Reshaping a nanobody against a mycobacterial amidase

The target was an amidase from an unclassified Mycobacterium, possibly just one domain of it: MTRKHLVWLALGVLVLAGCSTSRPSAGVGAPSVSMSATAPAGPVSGNQVNIDEFAFVPLTLTVAAGTTVTWTNHDEEPHTVAASDGSFRSPGMGTGGTFSHTFSAPGKFDYICSIHPMMHGTVVVTS

The starting binder was this nanobody: QVQLQESGGGLVQPGGSLRLSCAASGTLSRSGGLGWYRQAPGKERELVASINGLGRTYYAESVEGRFTISRDNVKNTLYLQMNSLKPEDTAMYYCRDSRHKSWGQGTQVTVSS

In silico complex, binder last:
């Protein structure tokens, strides 16, 4: 079994500096740091979690139902992915190892490394 | 080959507090898992608390809310603050650096009712 690797938010506004300057001020929406699209350049895609430095990255990953998520271990130490509700559990993953799980139903799935339980993460599955 | 030295154990009354320290002969891992374990007579060594390089912590259910793990990277020291001690906390306490796979000699904590 093998694995190893983060996600999202935004807001950005701006506008209305002196009233004399009518930027499309109202339209600036929530200042957007465009949230979703702008993955903060993190190393992750929308369906991958990296395991590095005894941490899951991203801490919270949001995916649609039906998505397969892949964990990849970049540490020298072995790690696992173990759901707190028991719905999935990897074997030990050595360096470069990956584990995949397909999330078919919406929900919030907290998990840990069972070897190093201070390592925790969450997958949020939407409709 | 990091050697670990625990200190701060001793005899304390129930409800008392102790602070354990773990000093290393080399640098404790900044990114690796650091932890405190304990072993009571006749029992297996168990994980009590751990911390990673991002400051995320784990506590065994039996000590949650009473014990606090912390690290001081300047002093290269791992700590365990133990409050509201109970007789059940009586054990030899060990620190461990998972990346270097090192154990210390242990420090005895005795909570005498």
């Amino acid at each position: 079994m093998t694995r190893k690797h983060l996600v999202w938010l935004a807001l950005g506004v701006l506008v209305l500096a002196g009233c004399s300057t009518s930027r499309p001020s109202a339209g600036v929406g929530a200042p957007s740091v465009s949230m979703s699209a702008t993955a903060p350049a993190g190393p992750v895609s929308g369906n991958q979690v990296n395991i590095d430095e005894f941490a899951f990255v991203p801490l919270t990953l949001t995916v649609a139902a039906g998505t397969t998520v892949t964990w990849t271990n970049h540490d020298e130490e072995p790690h696992t992915v173990a759901a707190s509700d028991g719905s999935f559990r990897s074997p030990g993953m050595g360096t470069g190892g990956t584990f995949s799980h397909t999330f078919s139903a919406p929900g919030k799935f907290d998990y840990i490394c069972s070897i190093h339980p201070m390592m925790h993460g969450t997958v949020v599955v939407t409709s | 080959q990091v050697q670990l030295q625990e200190s701060g154990g001793g005899l304390v009354q129930p409800g008392g507090s102790l602070r354990l320290s773990c000093a290393a002969s080399g640098t404790l891992s900044r990114s690796g898992g650091l932890g405190w374990y304990r072993q009571a007579p006749g029992k297996e060594r168990e994980l009590v608390a751990s911390i990673n390089g991002l400051g995320r912590t784990y506590y065994a259910e039996s000590v949650e809310g009473r014990f606090t793990i912390s690290r001081d990277n300047v002093k290269n020291t791992l700590y365990l603050q133990m409050n509201s001690l109970k007789p059940e906390d009586t054990a030899m306490y060990y620190c461990r650096d998972s990346r270097h796979k090192s154990w210390g000699q242990g420090t005895q904590v005795t909570v005498s009712s």

The site lay mostly on target loops. Binder Ser31 in CDR1 packed against target Glu53, and framework Leu47 against target Pro117. CDR2 covered the target's Phe54, Ala55, Leu59, Pro117, Met118 and His120. In CDR3, Ser98 met target Phe54, and Arg99 formed salt bridges with target Asp75 and Glu77. Numbering runs sequentially along each chain, without an antibody scheme.

Every structure and binding outcome here came from computation, with no experimental measurement behind it. Replacements are always in the binder, and each variant was built on the best design so far.

1. We begin in CDR2 with Asn52Pro. The asparagine hydrogen-bonded to the backbone of target Phe54 and packed against Met118. Predicted affinity following the replacement turned out lower. No reliable pose emerged. Proline cannot donate a hydrogen bond and constrains the backbone, and either property could have unsettled this loop.

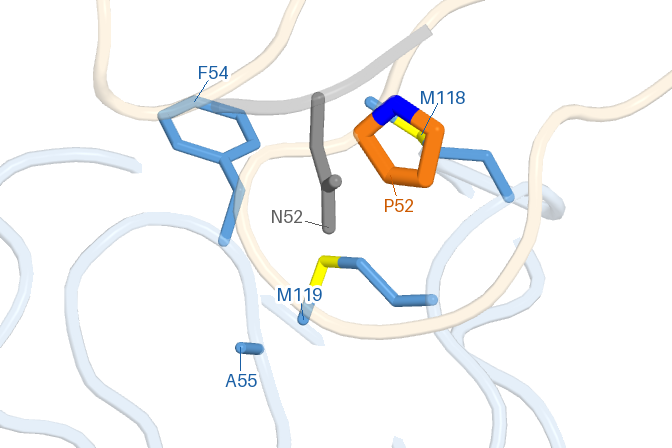
Asn52Pro near target Phe54 and Met118, with the old side chain gray, the new one orange and target residues blue. Here and below, any dashes link polar atoms that lie close in one sampled model; the text follows the consensus of the predictions, so the two can differ.

2. Arg56His, also in CDR2, replaced an arginine that lay against target Leu59 and His120. With it, the binder was expected to bind more tightly, and it was kept. The histidine only grazed target Leu59, Met118 and His120, so contacts did not explain the gain. Perhaps the long, charged arginine had fitted poorly.

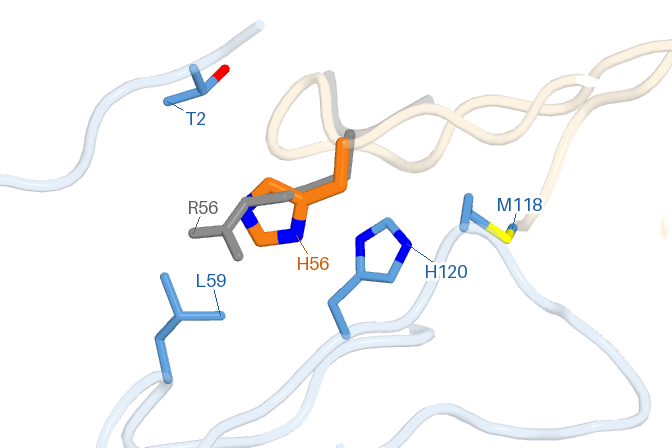
Arg56His beside target Leu59, Met118 and His120.

3. His56Leu exchanged that histidine, with its light touch on target Leu59, Met118 and His120, for a purely hydrophobic side chain. Compared with the best design so far, it produced much looser predicted binding. The binder could not be placed with confidence, suggesting that this spot needed some polar character despite its greasy neighbors.

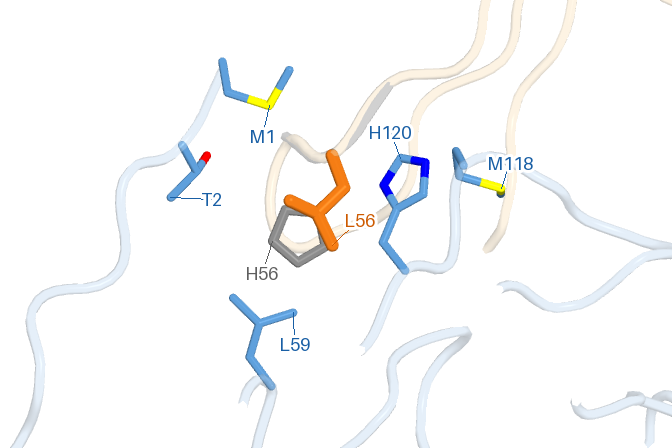
His56Leu with target Leu59, Met118 and His120.

4. Now to CDR1 and Gly32Ile, where the glycine just brushed target Phe54. The predicted call was a large reduction in binding. There was no dependable pose to inspect. A branched side chain may have been hard to accommodate in this particular design.

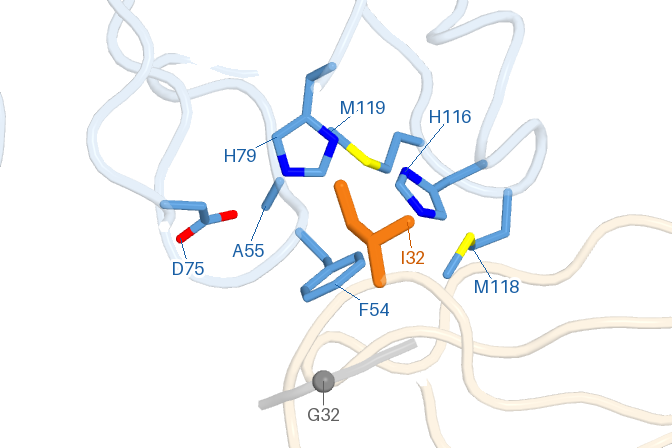
Gly32Ile near target Phe54 and Ala55.

5. His56Gln returned to the histidine skimming target Leu59, Met118 and His120. Computed affinity turned out far higher, and the glutamine was carried forward. It packed against target His120 and hydrogen-bonded to its backbone, while binder Leu54 picked up packing on target Ala55 and Leu59. A neutral, flexible amide probably suited the exposed backbone of this strand and helped seat CDR2.

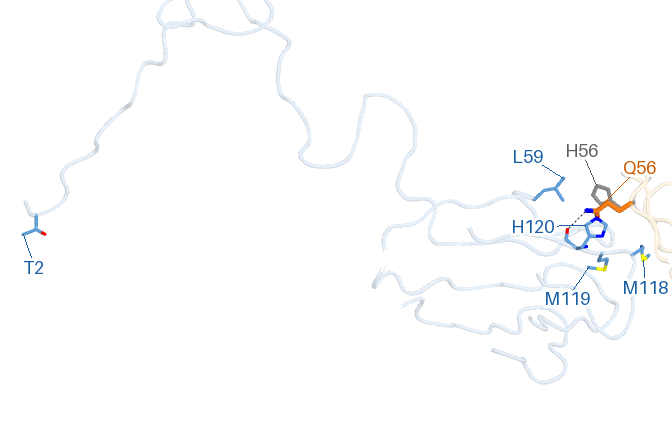
His56Gln beside target Leu59, Met119 and His120.

6. In CDR3, Ser98Tyr enlarged a residue that packed only on target Phe54. With it, the binder was expected to bind more tightly, and this became the best design so far. The tyrosine kept Phe54 and also reached target His116 and Met118. Its broad ring likely covered aromatic and hydrophobic surface that serine was too small to reach.

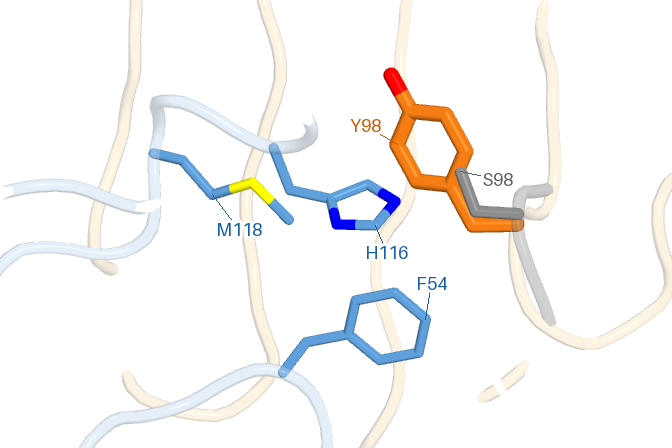
Ser98Tyr among target Phe54, His116 and Met118.

7. Gln56Ile replaced the glutamine that packed on target His120 and bonded to its backbone. Against the best design so far, it produced far looser computed binding. No trustworthy pose was found. Isoleucine's side chain cannot form that hydrogen bond, which plausibly accounted for the loss.

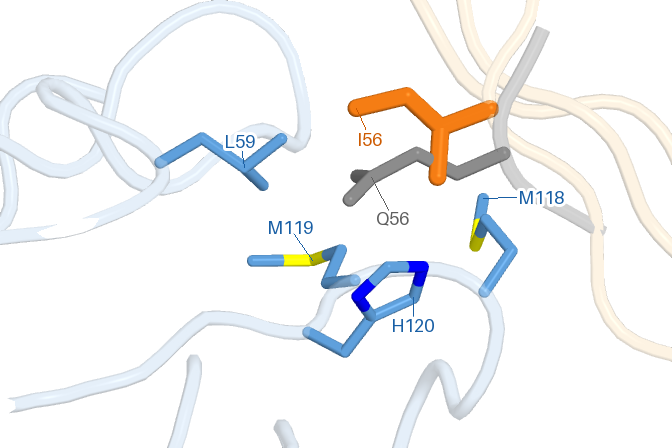
Gln56Ile near target Leu59, Met118 and His120.

8. This variant combined Gly33Ile in CDR1 with Gln56Glu and Tyr58Phe in CDR2. Gly33 grazed target Phe54 and Met118, Gln56 bonded to the His120 backbone, and Tyr58 rested on Pro117 and Met118. The prediction was sharply reduced binding. The pose was uncertain, and added bulk, a new negative charge or the missing hydroxyl could each have contributed.

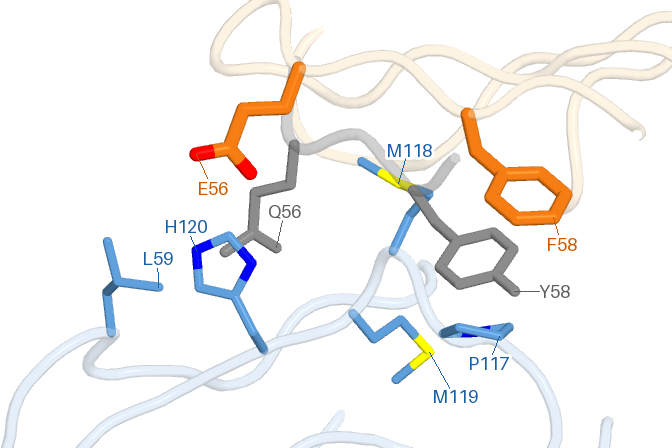
Gln56Glu and Tyr58Phe with target Pro117, Met118 and His120.

9. Gly32Val came together with the CDR2 replacements Ser50Thr and Ile51Pro. Gly32 brushed target Phe54, Ser50 packed on Met118, and Ile51 just reached Met118. Predicted affinity turned out much lower. The binder adopted a different pose, with Thr50 on target Phe54 and no steady contact from Val32 or Pro51. Proline may have distorted the start of CDR2, though its effect was not isolated.

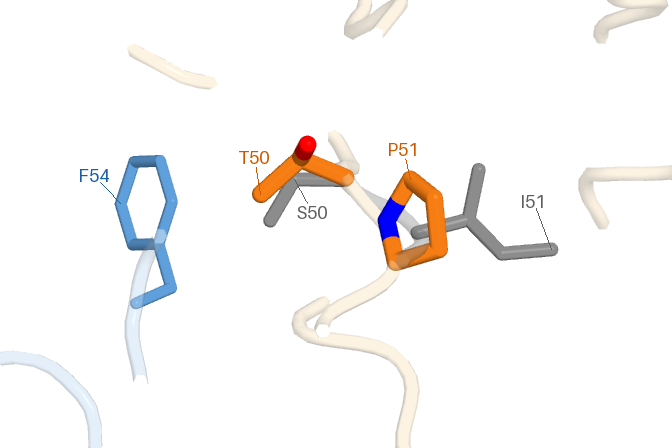
Ser50Thr and Ile51Pro with target Phe54.

10. Thr57Ile altered a CDR2 residue in faint contact with target Met118 and His120. With it, the binder was expected to bind about as tightly, and threonine stayed. Isoleucine only skimmed Met118, and binder Arg99 lost its salt bridge to target Asp75. Position 57 seemed too peripheral for extra hydrophobicity to pay.

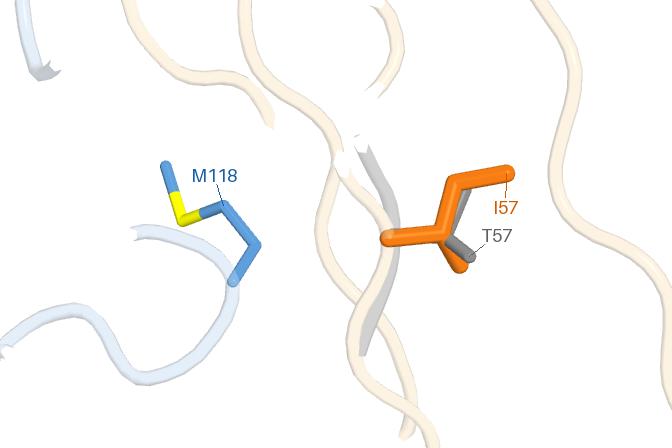
Thr57Ile beside target Met118.

11. Gln56Arg put the original residue back in place of the glutamine bonded to target His120. Compared with the best design so far, it produced much looser predicted binding. Arginine packed on target Leu59 without the backbone bond, and binder Leu54 lost its own contact with Leu59. Evidently, being able to donate hydrogen bonds was not enough; length and charge probably mattered too.

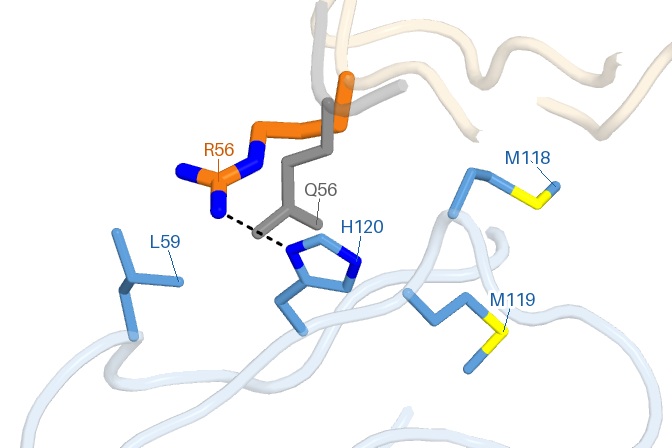
Gln56Arg near target Leu59 and His120.

12. Consider Leu54Met and Thr57Asp in CDR2, together with Tyr98Asn. Leu54 lay on target Ala55 and Leu59, Thr57 grazed Met118 and His120, and Tyr98 spanned Phe54, His116 and Met118. The predicted call was reduced binding. Met54 and Asp57 preserved their predecessors' contacts, and binder Arg99 gained packing on target Glu77, but Asn98 retained only Phe54. Losing the ring was a plausible cause, though it was not tested alone here.

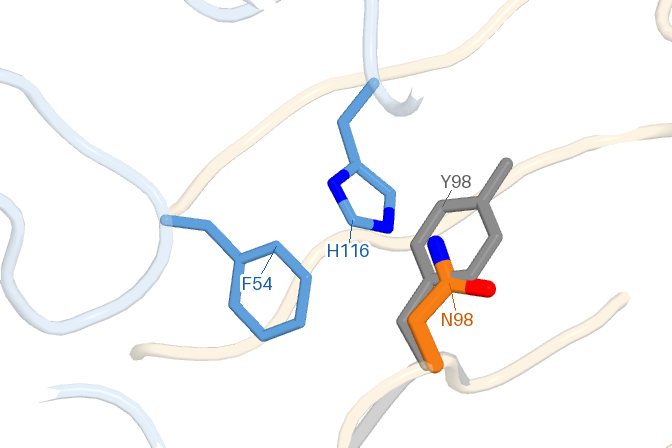
Tyr98Asn with target Phe54 and His116.

13. Ser31Lys, Gly32Ala and Tyr98Arg were made together. Ser31 packed on target Glu53, Gly32 brushed Phe54, and Tyr98 covered Phe54, His116 and Met118. Modelled affinity turned out far lower. No convincing pose remained. Arginine may have been a poor substitute for the ring on this largely hydrophobic patch, but the CDR1 replacements could also have been responsible.

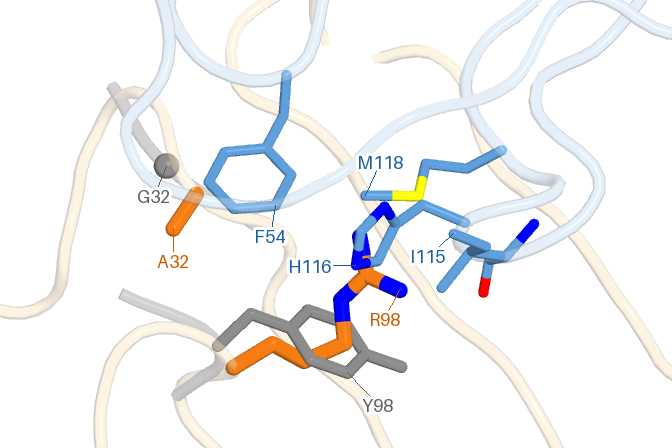
Tyr98Arg and Gly32Ala near target Phe54, His116 and Met118.

14. Gly32Ile again replaced the glycine grazing target Phe54, now in a binder carrying Gln56 and Tyr98. This time it was expected to bind about as tightly as the best design so far, and it was not kept. Ile32 packed on Phe54, and binder Arg99 gained packing on target Glu77. The contrast with variant 4 suggested that a better anchored binder could tolerate the bulk.

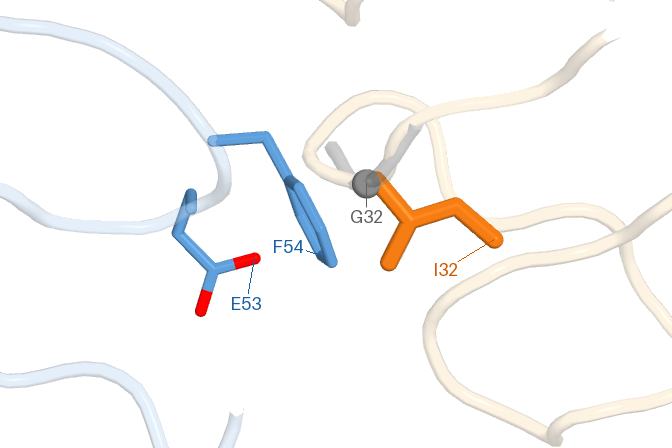
Gly32Ile beside target Glu53 and Phe54.

15. Gly33Ser, Ile51Leu and Tyr58Arg formed the next variant. Gly33 lightly touched target Phe54 and Met118, Ile51 grazed Met118, and Tyr58 packed on Pro117 and Met118. Against the best design so far, the trio produced far looser predicted binding. Its placement was unreliable. Putting a charge where a ring had covered proline and methionine was one possible cause, inseparable from the others.

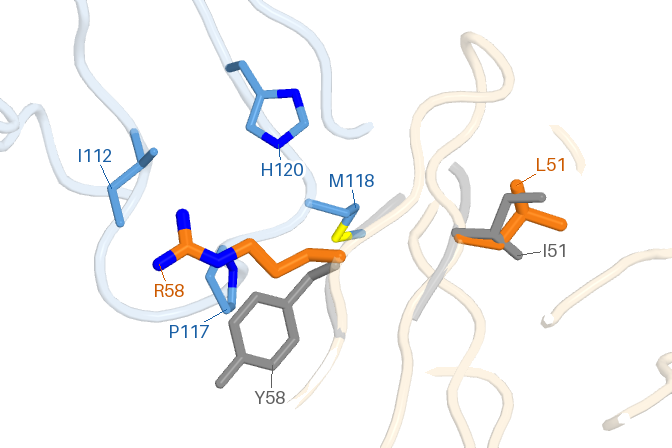
Tyr58Arg and Ile51Leu near target Pro117 and Met118.

16. Here we had Gly32Leu, Gly33Tyr and Asn52Met. Both glycines brushed target Phe54, Gly33 also reached Met118, and Asn52 bonded to the Phe54 backbone while packing on Met118. The computed call was greatly reduced binding. No pose could be trusted. The larger side chains may have crowded Phe54, and methionine lacked asparagine's hydrogen-bonding amide.

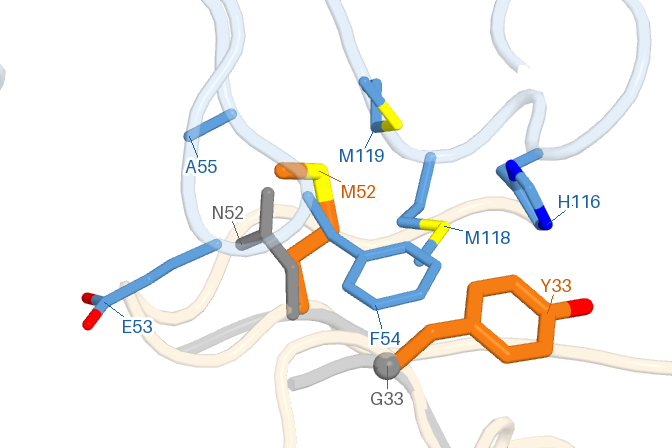
Asn52Met and Gly33Tyr around target Phe54 and Met118.

17. Gln56Tyr put an aromatic ring where glutamine packed on target His120 and bonded to its backbone. Predicted affinity turned out much lower. Tyrosine packed on target Leu59 and His120 but made no backbone bond, and binder Leu54 lost its packing on target Ala55 and Leu59. The ring apparently gained contact at its neighbor's expense.

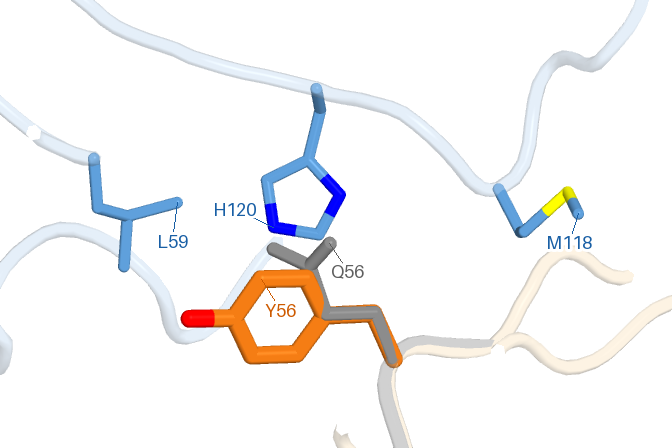
Gln56Tyr beside target Leu59 and His120.

18. Ser31Thr, Gly32Ile and Gly33Ala changed a stretch of CDR1. Ser31 packed on target Glu53, both glycines skimmed Phe54, and Gly33 also grazed Met118. With these replacements, the binder was expected to bind more tightly, and all were carried forward. Thr31 had no steady contact, Ile32 took over Glu53, Ala33 packed on Phe54, and binder Arg99 gained packing on target Glu77. Since Gly32Ile alone had changed little, the gain probably needed one or both companions, perhaps to settle the loop.

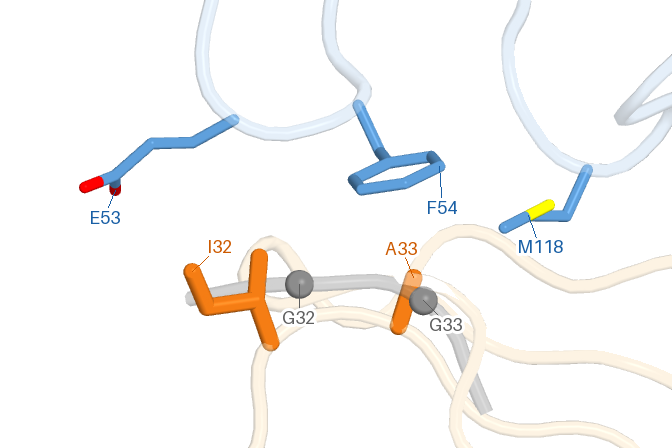
Gly33Ala and Gly32Ile with target Glu53, Phe54 and Met118.

19. Gln56Ile was tried with the new CDR1, again replacing the glutamine bonded to the backbone of target His120. Compared with the best design so far, it produced far looser predicted binding. Isoleucine merely brushed target Leu59 and Met118, and binder Leu54 lost contact with Leu59. The remodelled CDR1 apparently could not compensate for the missing hydrogen bond.

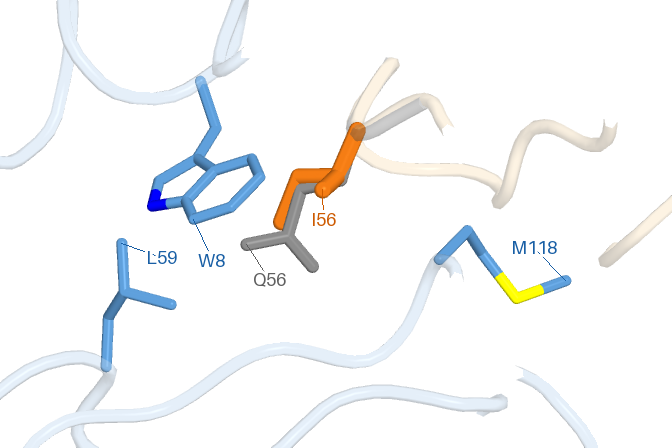
Gln56Ile near target Leu59 and Met118.

The best design overall was variant 18, carrying Ser31Thr, Gly32Ile, Gly33Ala, Arg56Gln and Ser98Tyr. It had a confidently modelled interface and was predicted to bind far better than the start.

Its sequence was: QVQLQESGGGLVQPGGSLRLSCAASGTLSRTIALGWYRQAPGKERELVASINGLGQTYYAESVEGRFTISRDNVKNTLYLQMNSLKPEDTAMYYCRDYRHKSWGQGTQVTVSS

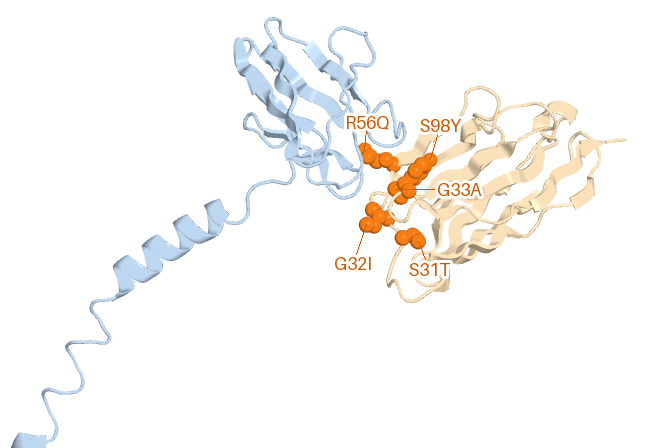
The whole final complex, with the target pale blue, the binder pale orange and side chains that differ from the start as orange spheres.

So what did this target want from a binder? The predictions favored hydrophobic cover for its Phe54, Pro117 and Met118, flanked by neutral amides bonding to its backbone. The clearest preference was for binder Gln56 at target His120, with Asn52 playing a similar part at target Phe54. They also favored an aromatic ring at binder position 98, spanning target Phe54, His116 and Met118.

Binder Tyr58, Leu47 and Ser50 completed the cover of target Pro117 and Met118, while Leu54 lay on target Ala55 and Leu59. In CDR1, the favored combination put Ile32 against target Glu53 and a small Ala33 against Phe54. Binder Arg99 paired with target Asp75 and Glu77, and Lys101 with Glu76, a natural match for that acidic loop, although neither was varied.

The predictions argued against leucine, isoleucine, tyrosine or arginine at binder position 56, and against proline at 52. More tentatively, because these came only in combinations, they discouraged proline at 51, large side chains at 33, and arginine in place of the rings at 58 and 98.